# Design review: a minibinder for DNA-deoxyinosine glycosylase

The target is a bacterial DNA-deoxyinosine glycosylase.

Target sequence: MNSCSKNPCPHIDQGILQSFDFSADRRSRILILGSMPGGESLKQRQYYAHHKNLFWHFMGIFFAAGWQLPYPKRLEKLRDSGVALWDAAQSCLREGSLDSNIKEAQPNDFSSLIETAPNIHTVFFNGRKAAELFRKLAAPEFPQIQRIEQITLPSTSPANASIPYDNKLSAWREVLKAAEKF

Starting binder: EDEDEDDDGGENDQINTPEARRFRRLMDRVFRALEGLAGVLPEDVYDAIYAFLYEVQAANYERQKRLLAQ

All structures and outcomes here are computed predictions, with no experiment to confirm them.

## 1. Met27 and Tyr54

With glutamine in place of Met27 and leucine in place of Tyr54, the modelled interface deteriorates sharply. In the starting baseline, Tyr54 lies against target Leu54 and Tyr165, while Met27 only grazes target Lys52. The candidate has no reliable placement. Losing the aromatic ring is a plausible cause, but neither substitution is isolated.

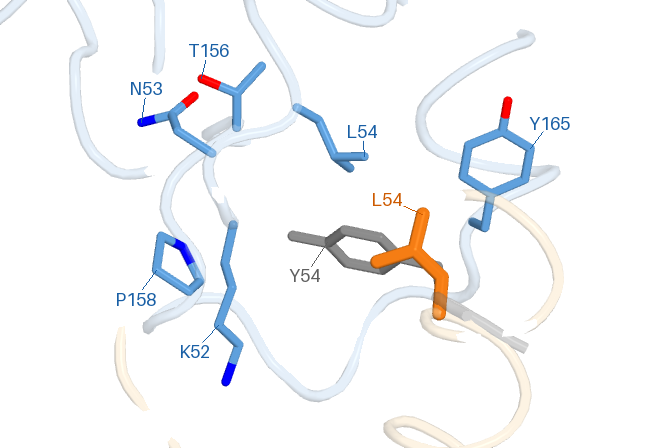
Leucine (orange) in place of Tyr54 (gray), with target Lys52, Leu54 and Tyr165 (blue). Dashes in these pictures mark polar contacts in a single prediction; the text follows the consensus of the predictions, so the two can differ.

## 2. Asp4 and Gln14

Tryptophan in place of Asp4 and phenylalanine in place of Gln14 make predicted affinity fall. Both rings find partners: Trp4 meets target Gly39, and Phe14 adds target Pro158 to the existing Ala159 contact. However, binder Gly9 loses its backbone hydrogen bonds to target Arg128 and Lys129, suggesting that the added bulk displaces the loop.

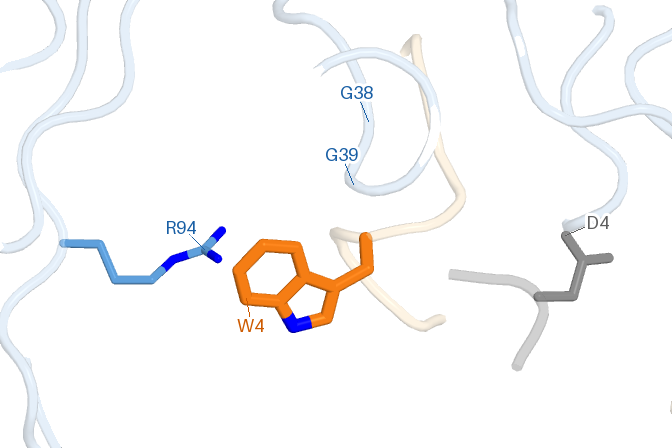
Tryptophan in place of Asp4, with the old binder overlaid on the new pose, and target Gly38, Gly39 and Arg94.

## 3. Glu43 and Tyr46

This candidate has valine in place of Glu43 and phenylalanine in place of Tyr46, and the modelled interface improves. On the binder's second helix, position 43 keeps its contact with target Gln68, while the ring at 46 keeps target Trp67 but leaves Gln68. Less polar side chains may suit this patch, though binder Asp7 and Asp8 also escape the like charge of target Asp99. Both substitutions join the baseline.

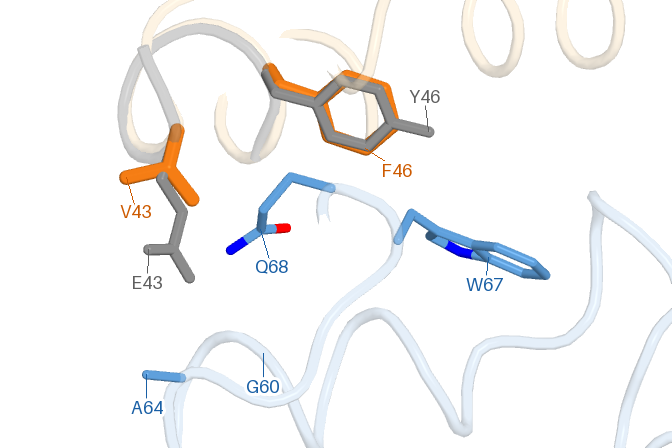
Valine in place of Glu43 and phenylalanine in place of Tyr46, with target Trp67 and Gln68.

## 4. Asp8 and Tyr50

Given glutamate in place of both Asp8 and Tyr50, predicted affinity falls. Tyr50 hydrogen-bonds to the target backbone at His51 and Asn53 and rests against Leu54, His57 and Trp67. Glu50 bonds to the last two but loses the rest. Position 8 trades a hydrogen bond with target Ser155 for likely repulsion from target Asp87, so either substitution could be responsible.

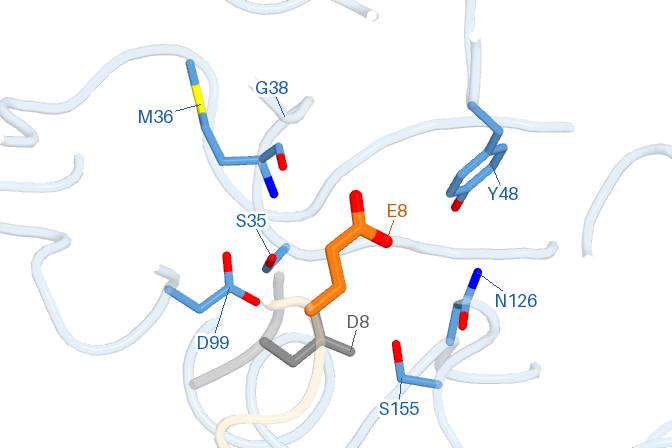
Glutamate in place of Asp8, with target Ser35, Asp99 and Ser155.

## 5. Glu3 and Tyr50

Serine goes in place of Glu3 and asparagine in place of Tyr50; the modelled interface deteriorates. Position 3 has no lasting contact in either form, which points toward Asn50. This shorter amide hydrogen-bonds to target His57 but reaches none of the tyrosine's other partners.

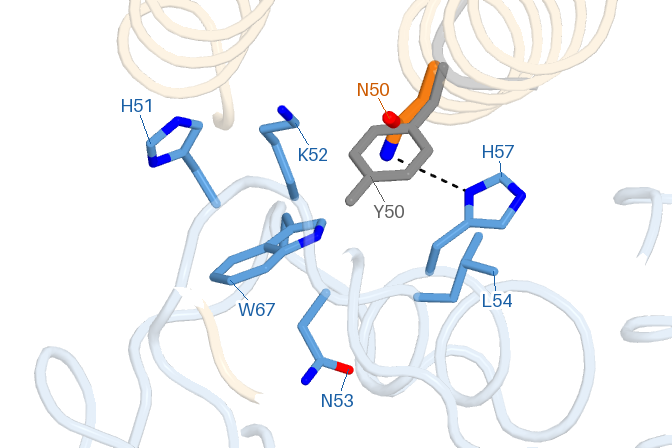
Asparagine in place of Tyr50, with target His51, His57 and Trp67.

## 6. Tyr54 and Tyr61

With arginine in place of Tyr54 and asparagine in place of Tyr61, predicted affinity falls steeply. Tyr54 had bonded to the backbone of target Lys52 and touched Leu54 and Tyr165, while Tyr61 covered target Ala161 and Ser162. No dependable pose emerges, perhaps because the second helix loses two packing surfaces at once.

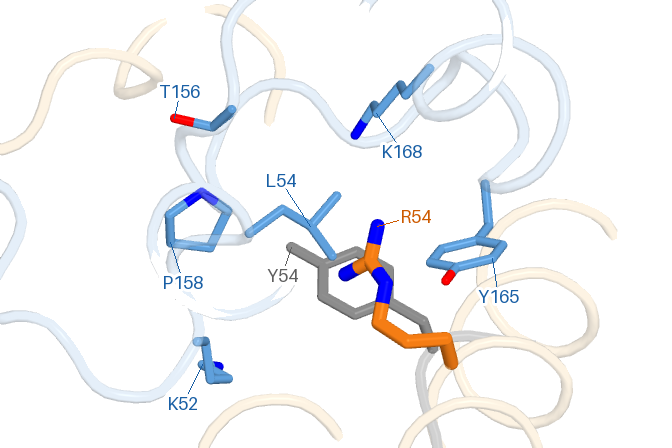
Arginine in place of Tyr54, overlaid on the baseline pose, with target Lys52, Leu54 and Tyr165.

## 7. Glu35 and Glu55

Asparagine in place of Glu35 and arginine in place of Glu55 make predicted affinity rise. Glu55 had no steady partner, whereas Arg55 lies against target Tyr165 and forms a salt bridge with Asp166. That charge match is a likely contributor, but Asn35 also adds target His51 to its Trp67 contact, and binder Gln57 gains a hydrogen bond to target Lys52. Both substitutions are carried forward.

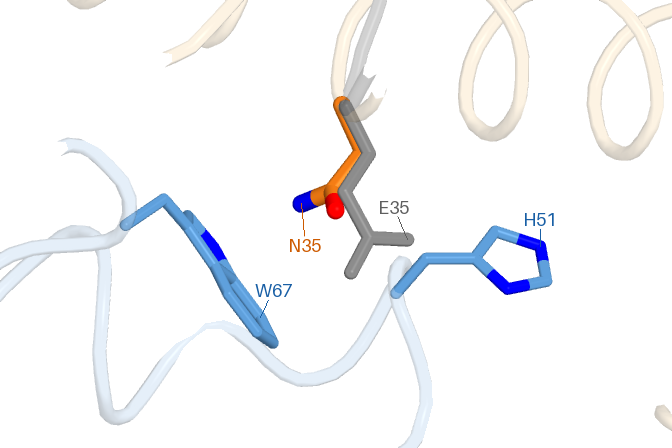
Asparagine in place of Glu35, with target His51 and Trp67.

## 8. Phe31 and Ala38

The candidate carries glutamate in place of Phe31 and asparagine in place of Ala38, and the modelled interface deteriorates markedly. Phe31 leans on target Lys52, which Glu31 hardly reaches despite its opposite charge. Asn38 exchanges packing against target Trp67 for a bond to its backbone and contact with Gln68. Nonpolar contact may be worth more here than added polar groups.

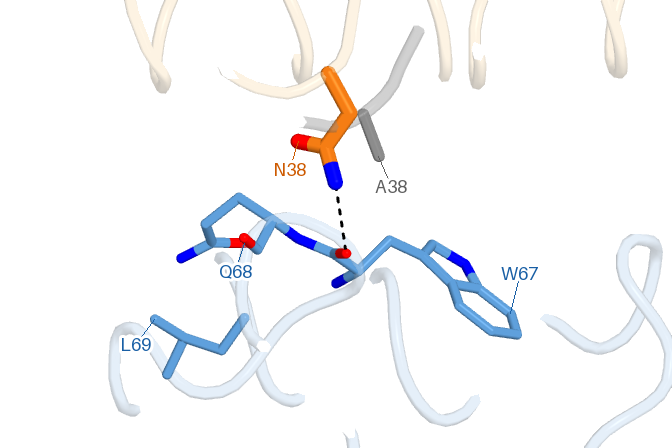
Asparagine in place of Ala38, with target Trp67, Gln68 and Leu69.

## 9. Tyr54

Glutamate in place of Tyr54 leaves predicted affinity about level. Glu54 loses the hydrogen bond to the backbone of target Lys52 but still meets Leu54 and Tyr165, and binder Gly9 gains a bond to target Ser155. The ring therefore appears dispensable in this setting, though the baseline keeps it.

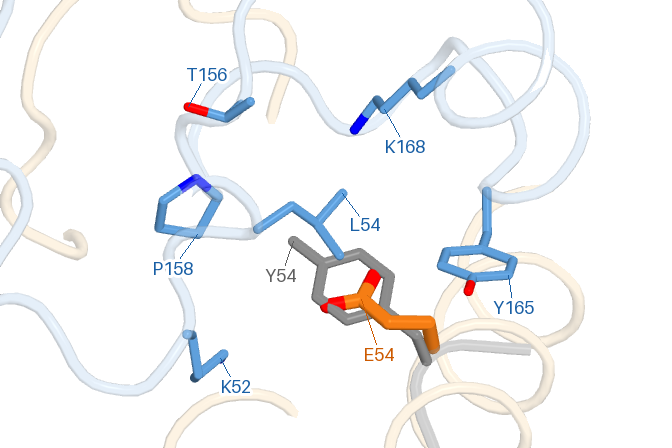
Glutamate in place of Tyr54, with target Leu54, Tyr165 and Lys168.

## 10. Tyr50

With serine in place of Tyr50, the modelled interface improves. Serine gives up the bonds to the target backbone at His51 and Asn53, leaves Trp67 and only brushes His57. Binder Tyr54 now reaches target His57, but it also did so beside Glu50 and Asn50, so the contacts do not explain the gain. Ser50 enters the baseline.

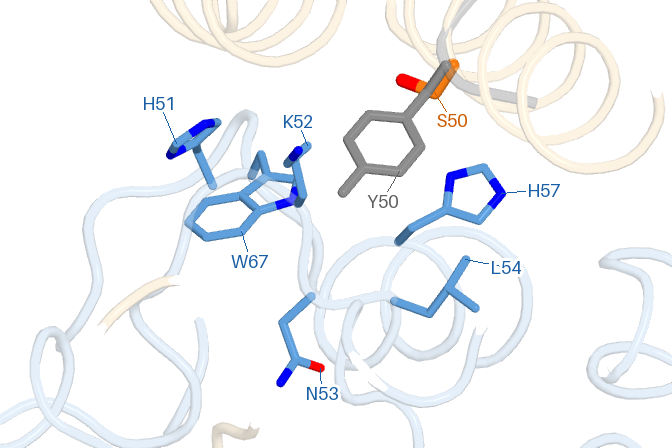
Serine in place of Tyr50, with target His51, Asn53, His57 and Trp67.

## 11. Asp28 and Glu62

Alanine goes in place of Asp28 and aspartate in place of Glu62, and predicted affinity falls sharply. The binder can no longer be placed with confidence. Glu62 had only skimmed target Ser162, so the likelier cause is removal of the hydrogen bond from Asp28, on the first helix, to target His51.

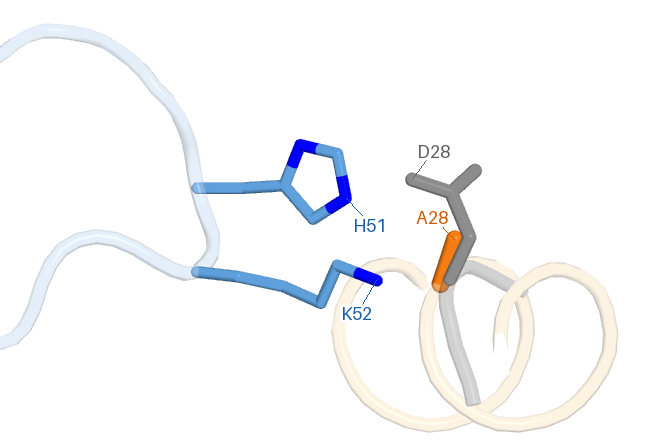
Alanine in place of Asp28, overlaid on the baseline pose, with target His51 and Lys52.

## 12. Asp8 and Gly9

With glutamate in place of Asp8 and asparagine in place of Gly9, the modelled interface holds steady. Glu8 keeps target Tyr48 and adds Pro37, Gly38, Ser41 and Ser155. Asn9 retains the backbone bond to target Asp99 and also bonds to Ser35. The cost of stripping water from polar groups may cancel these gains, and neither substitution is kept.

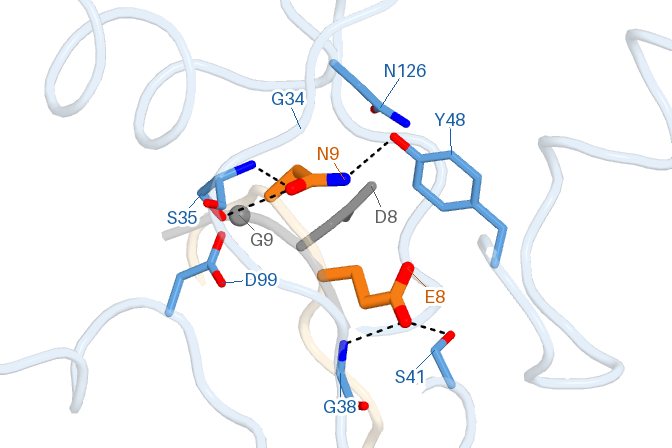
Glutamate in place of Asp8 and asparagine in place of Gly9, with target Ser35, Ser41, Tyr48 and Asp99.

## 13. Asp4 and Asp7

Asparagine in place of Asp4 and leucine in place of Asp7 leave predicted affinity essentially unchanged. Both aspartates had little or no contact. Asn4 just grazes target Ser97, while Leu7 settles against target His50, Pro158 and Ala159. The extra loop packing brings no net benefit, and the baseline stands.

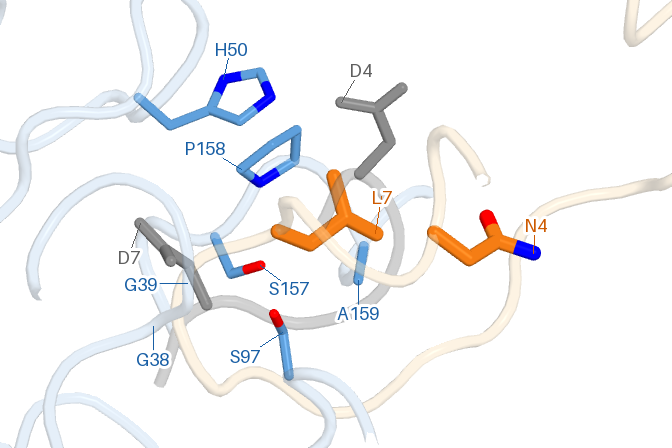
Leucine in place of Asp7 and asparagine in place of Asp4, with target His50, Ser97, Pro158 and Ala159.

## 14. Asp47 and Arg55

With lysine in place of Asp47 and methionine in place of Arg55, the modelled interface deteriorates severely. The binder adopts a different pose, with position 47 moving from the fringe of target His57, Gly60 and Ile61 onto Trp67. Neutral Met55 loses both the salt bridge to target Asp166 and the Tyr165 contact. This fits an anchoring role for Arg55, although the charge reversal at 47 may share the blame.

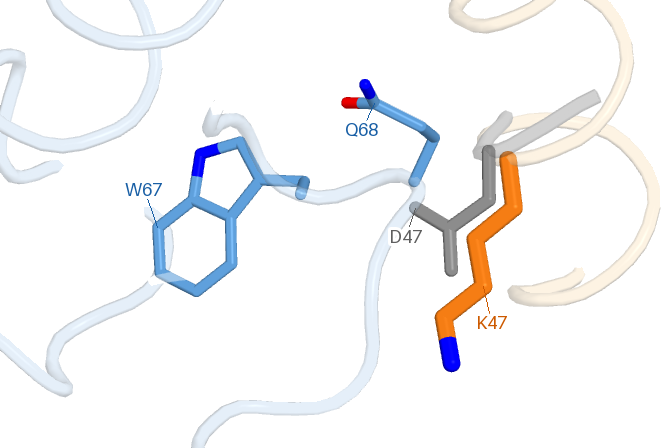
Lysine in place of Asp47, with the old binder overlaid on the new pose, and target Trp67 and Gln68.

## 15. Asp8 and Val43

This candidate puts glutamate in place of Asp8 and proline in place of Val43, and predicted affinity scarcely moves. Glu8 stays on target Tyr48 and swaps a hydrogen bond with Ser35 for bonds with Gly38 and Ser155. Proline, compact and nonpolar like valine, preserves the contact with target Gln68. Neither is adopted.

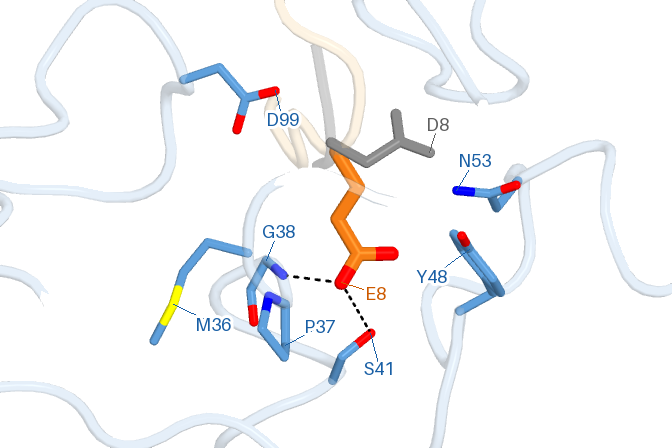
Glutamate in place of Asp8, with target Pro37, Gly38 and Tyr48.

## 16. Gly9 and Ala51

Tyrosine in place of both Gly9 and Ala51 makes predicted affinity fall steeply. Tyr9 reaches target Met36 and Arg94 but loses the backbone bond to Asp99. Tyr51 touches target Tyr165 as alanine did, yet the pose shifts and binder Arg55 comes off that ring. One or both sites probably lack room for so large a side chain.

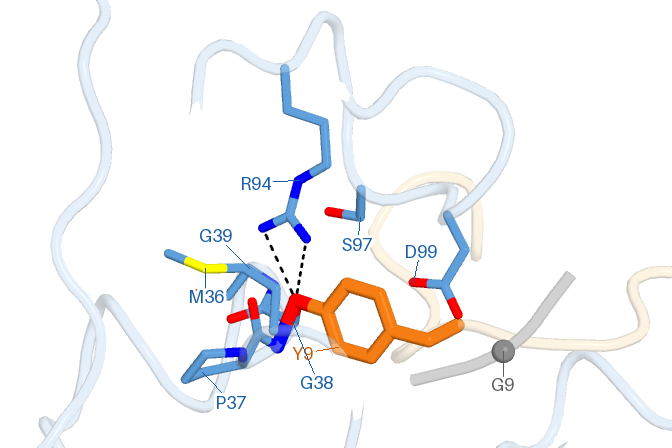
Tyrosine in place of Gly9, with target Met36, Arg94 and Asp99.

## 17. Asp28 and Tyr61

With tyrosine in place of Asp28 and leucine in place of Tyr61, the modelled interface deteriorates. Tyr28 spreads over target His50, His51 and Lys52 without aspartate's hydrogen bond, and Leu61 keeps target Ala161 but loses Ser162. The pose shifts, and a new bond from binder Asn35 to target His51 apparently fails to compensate.

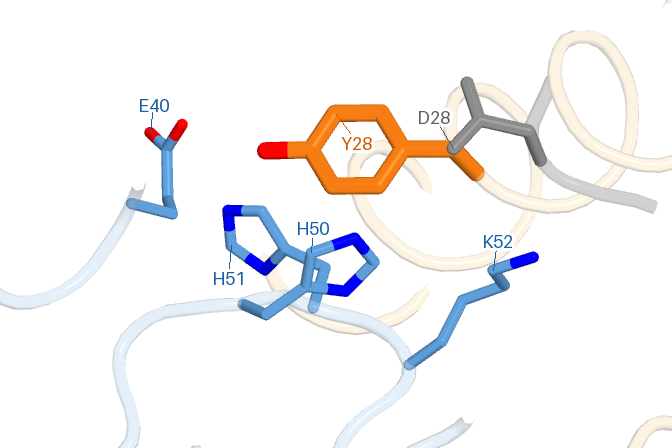
Tyrosine in place of Asp28, with target His50, His51 and Lys52.

## 18. Tyr54

Glutamine goes in place of Tyr54, and predicted affinity falls. Gln54 still meets target Leu54 and Tyr165 but loses His57 and the backbone bonds at Lys52 and Asn53. Similarly sized glutamate was tolerated while binder Tyr50 was present, so either charge matters or Tyr54 counts for more beside Ser50.

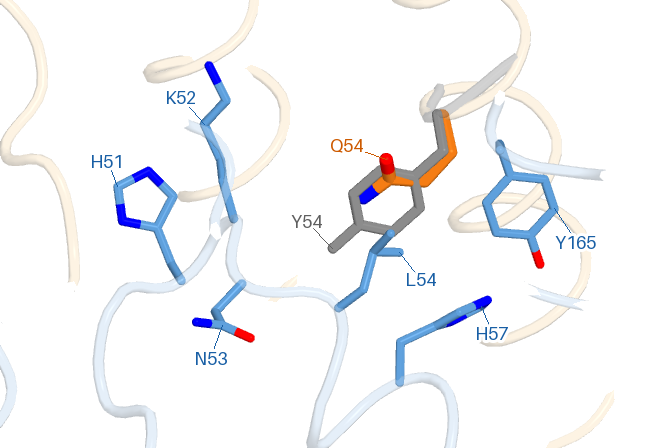
Glutamine in place of Tyr54, with target Lys52, Asn53, His57 and Tyr165.

## The resulting design and what the predictions favor

Candidate 10 is the best overall, with predicted affinity far above the start and a confidently modelled interface. It carries Asn35, Val43, Phe46, Ser50 and Arg55.

Final binder: EDEDEDDDGGENDQINTPEARRFRRLMDRVFRALNGLAGVLPVDVFDAISAFLYRVQAANYERQKRLLAQ

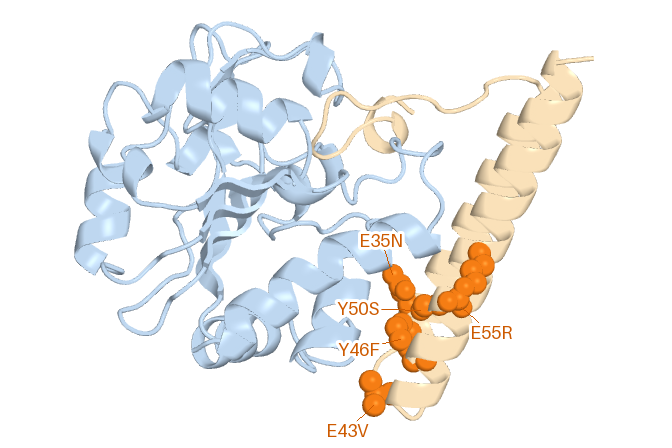
The final complex, with the target pale blue, the binder pale orange and side chains that differ from the start as orange spheres.

On the binder's second helix, the predictions favor tyrosine at 54, combining packing with bonds to the target backbone, and arginine at 55, facing target Tyr165 and Asp166. They also favor serine at 50, a small residue at 51, tyrosine at 61, and nonpolar side chains at 43 and 46 against target Gln68 and Trp67. On the first helix, they favor a hydrogen-bonding aspartate at 28 for target His51 and phenylalanine at 31 for target Lys52. In the binder's loop, Glu11 pairs with target Arg128 and Asp13 bonds to target Ala159, Ala161 and Ser162, though neither is varied.

The predictions disfavor large rings at binder positions 4, 9, 14 and 51, glutamate or asparagine at 50, lysine at 47, and loss of the interactions at 28, 31 or 55. Extra loop contacts alone offer no reliable gain. Only positions 50 and 54 are tested singly, so the other preferences are inferences from paired substitutions.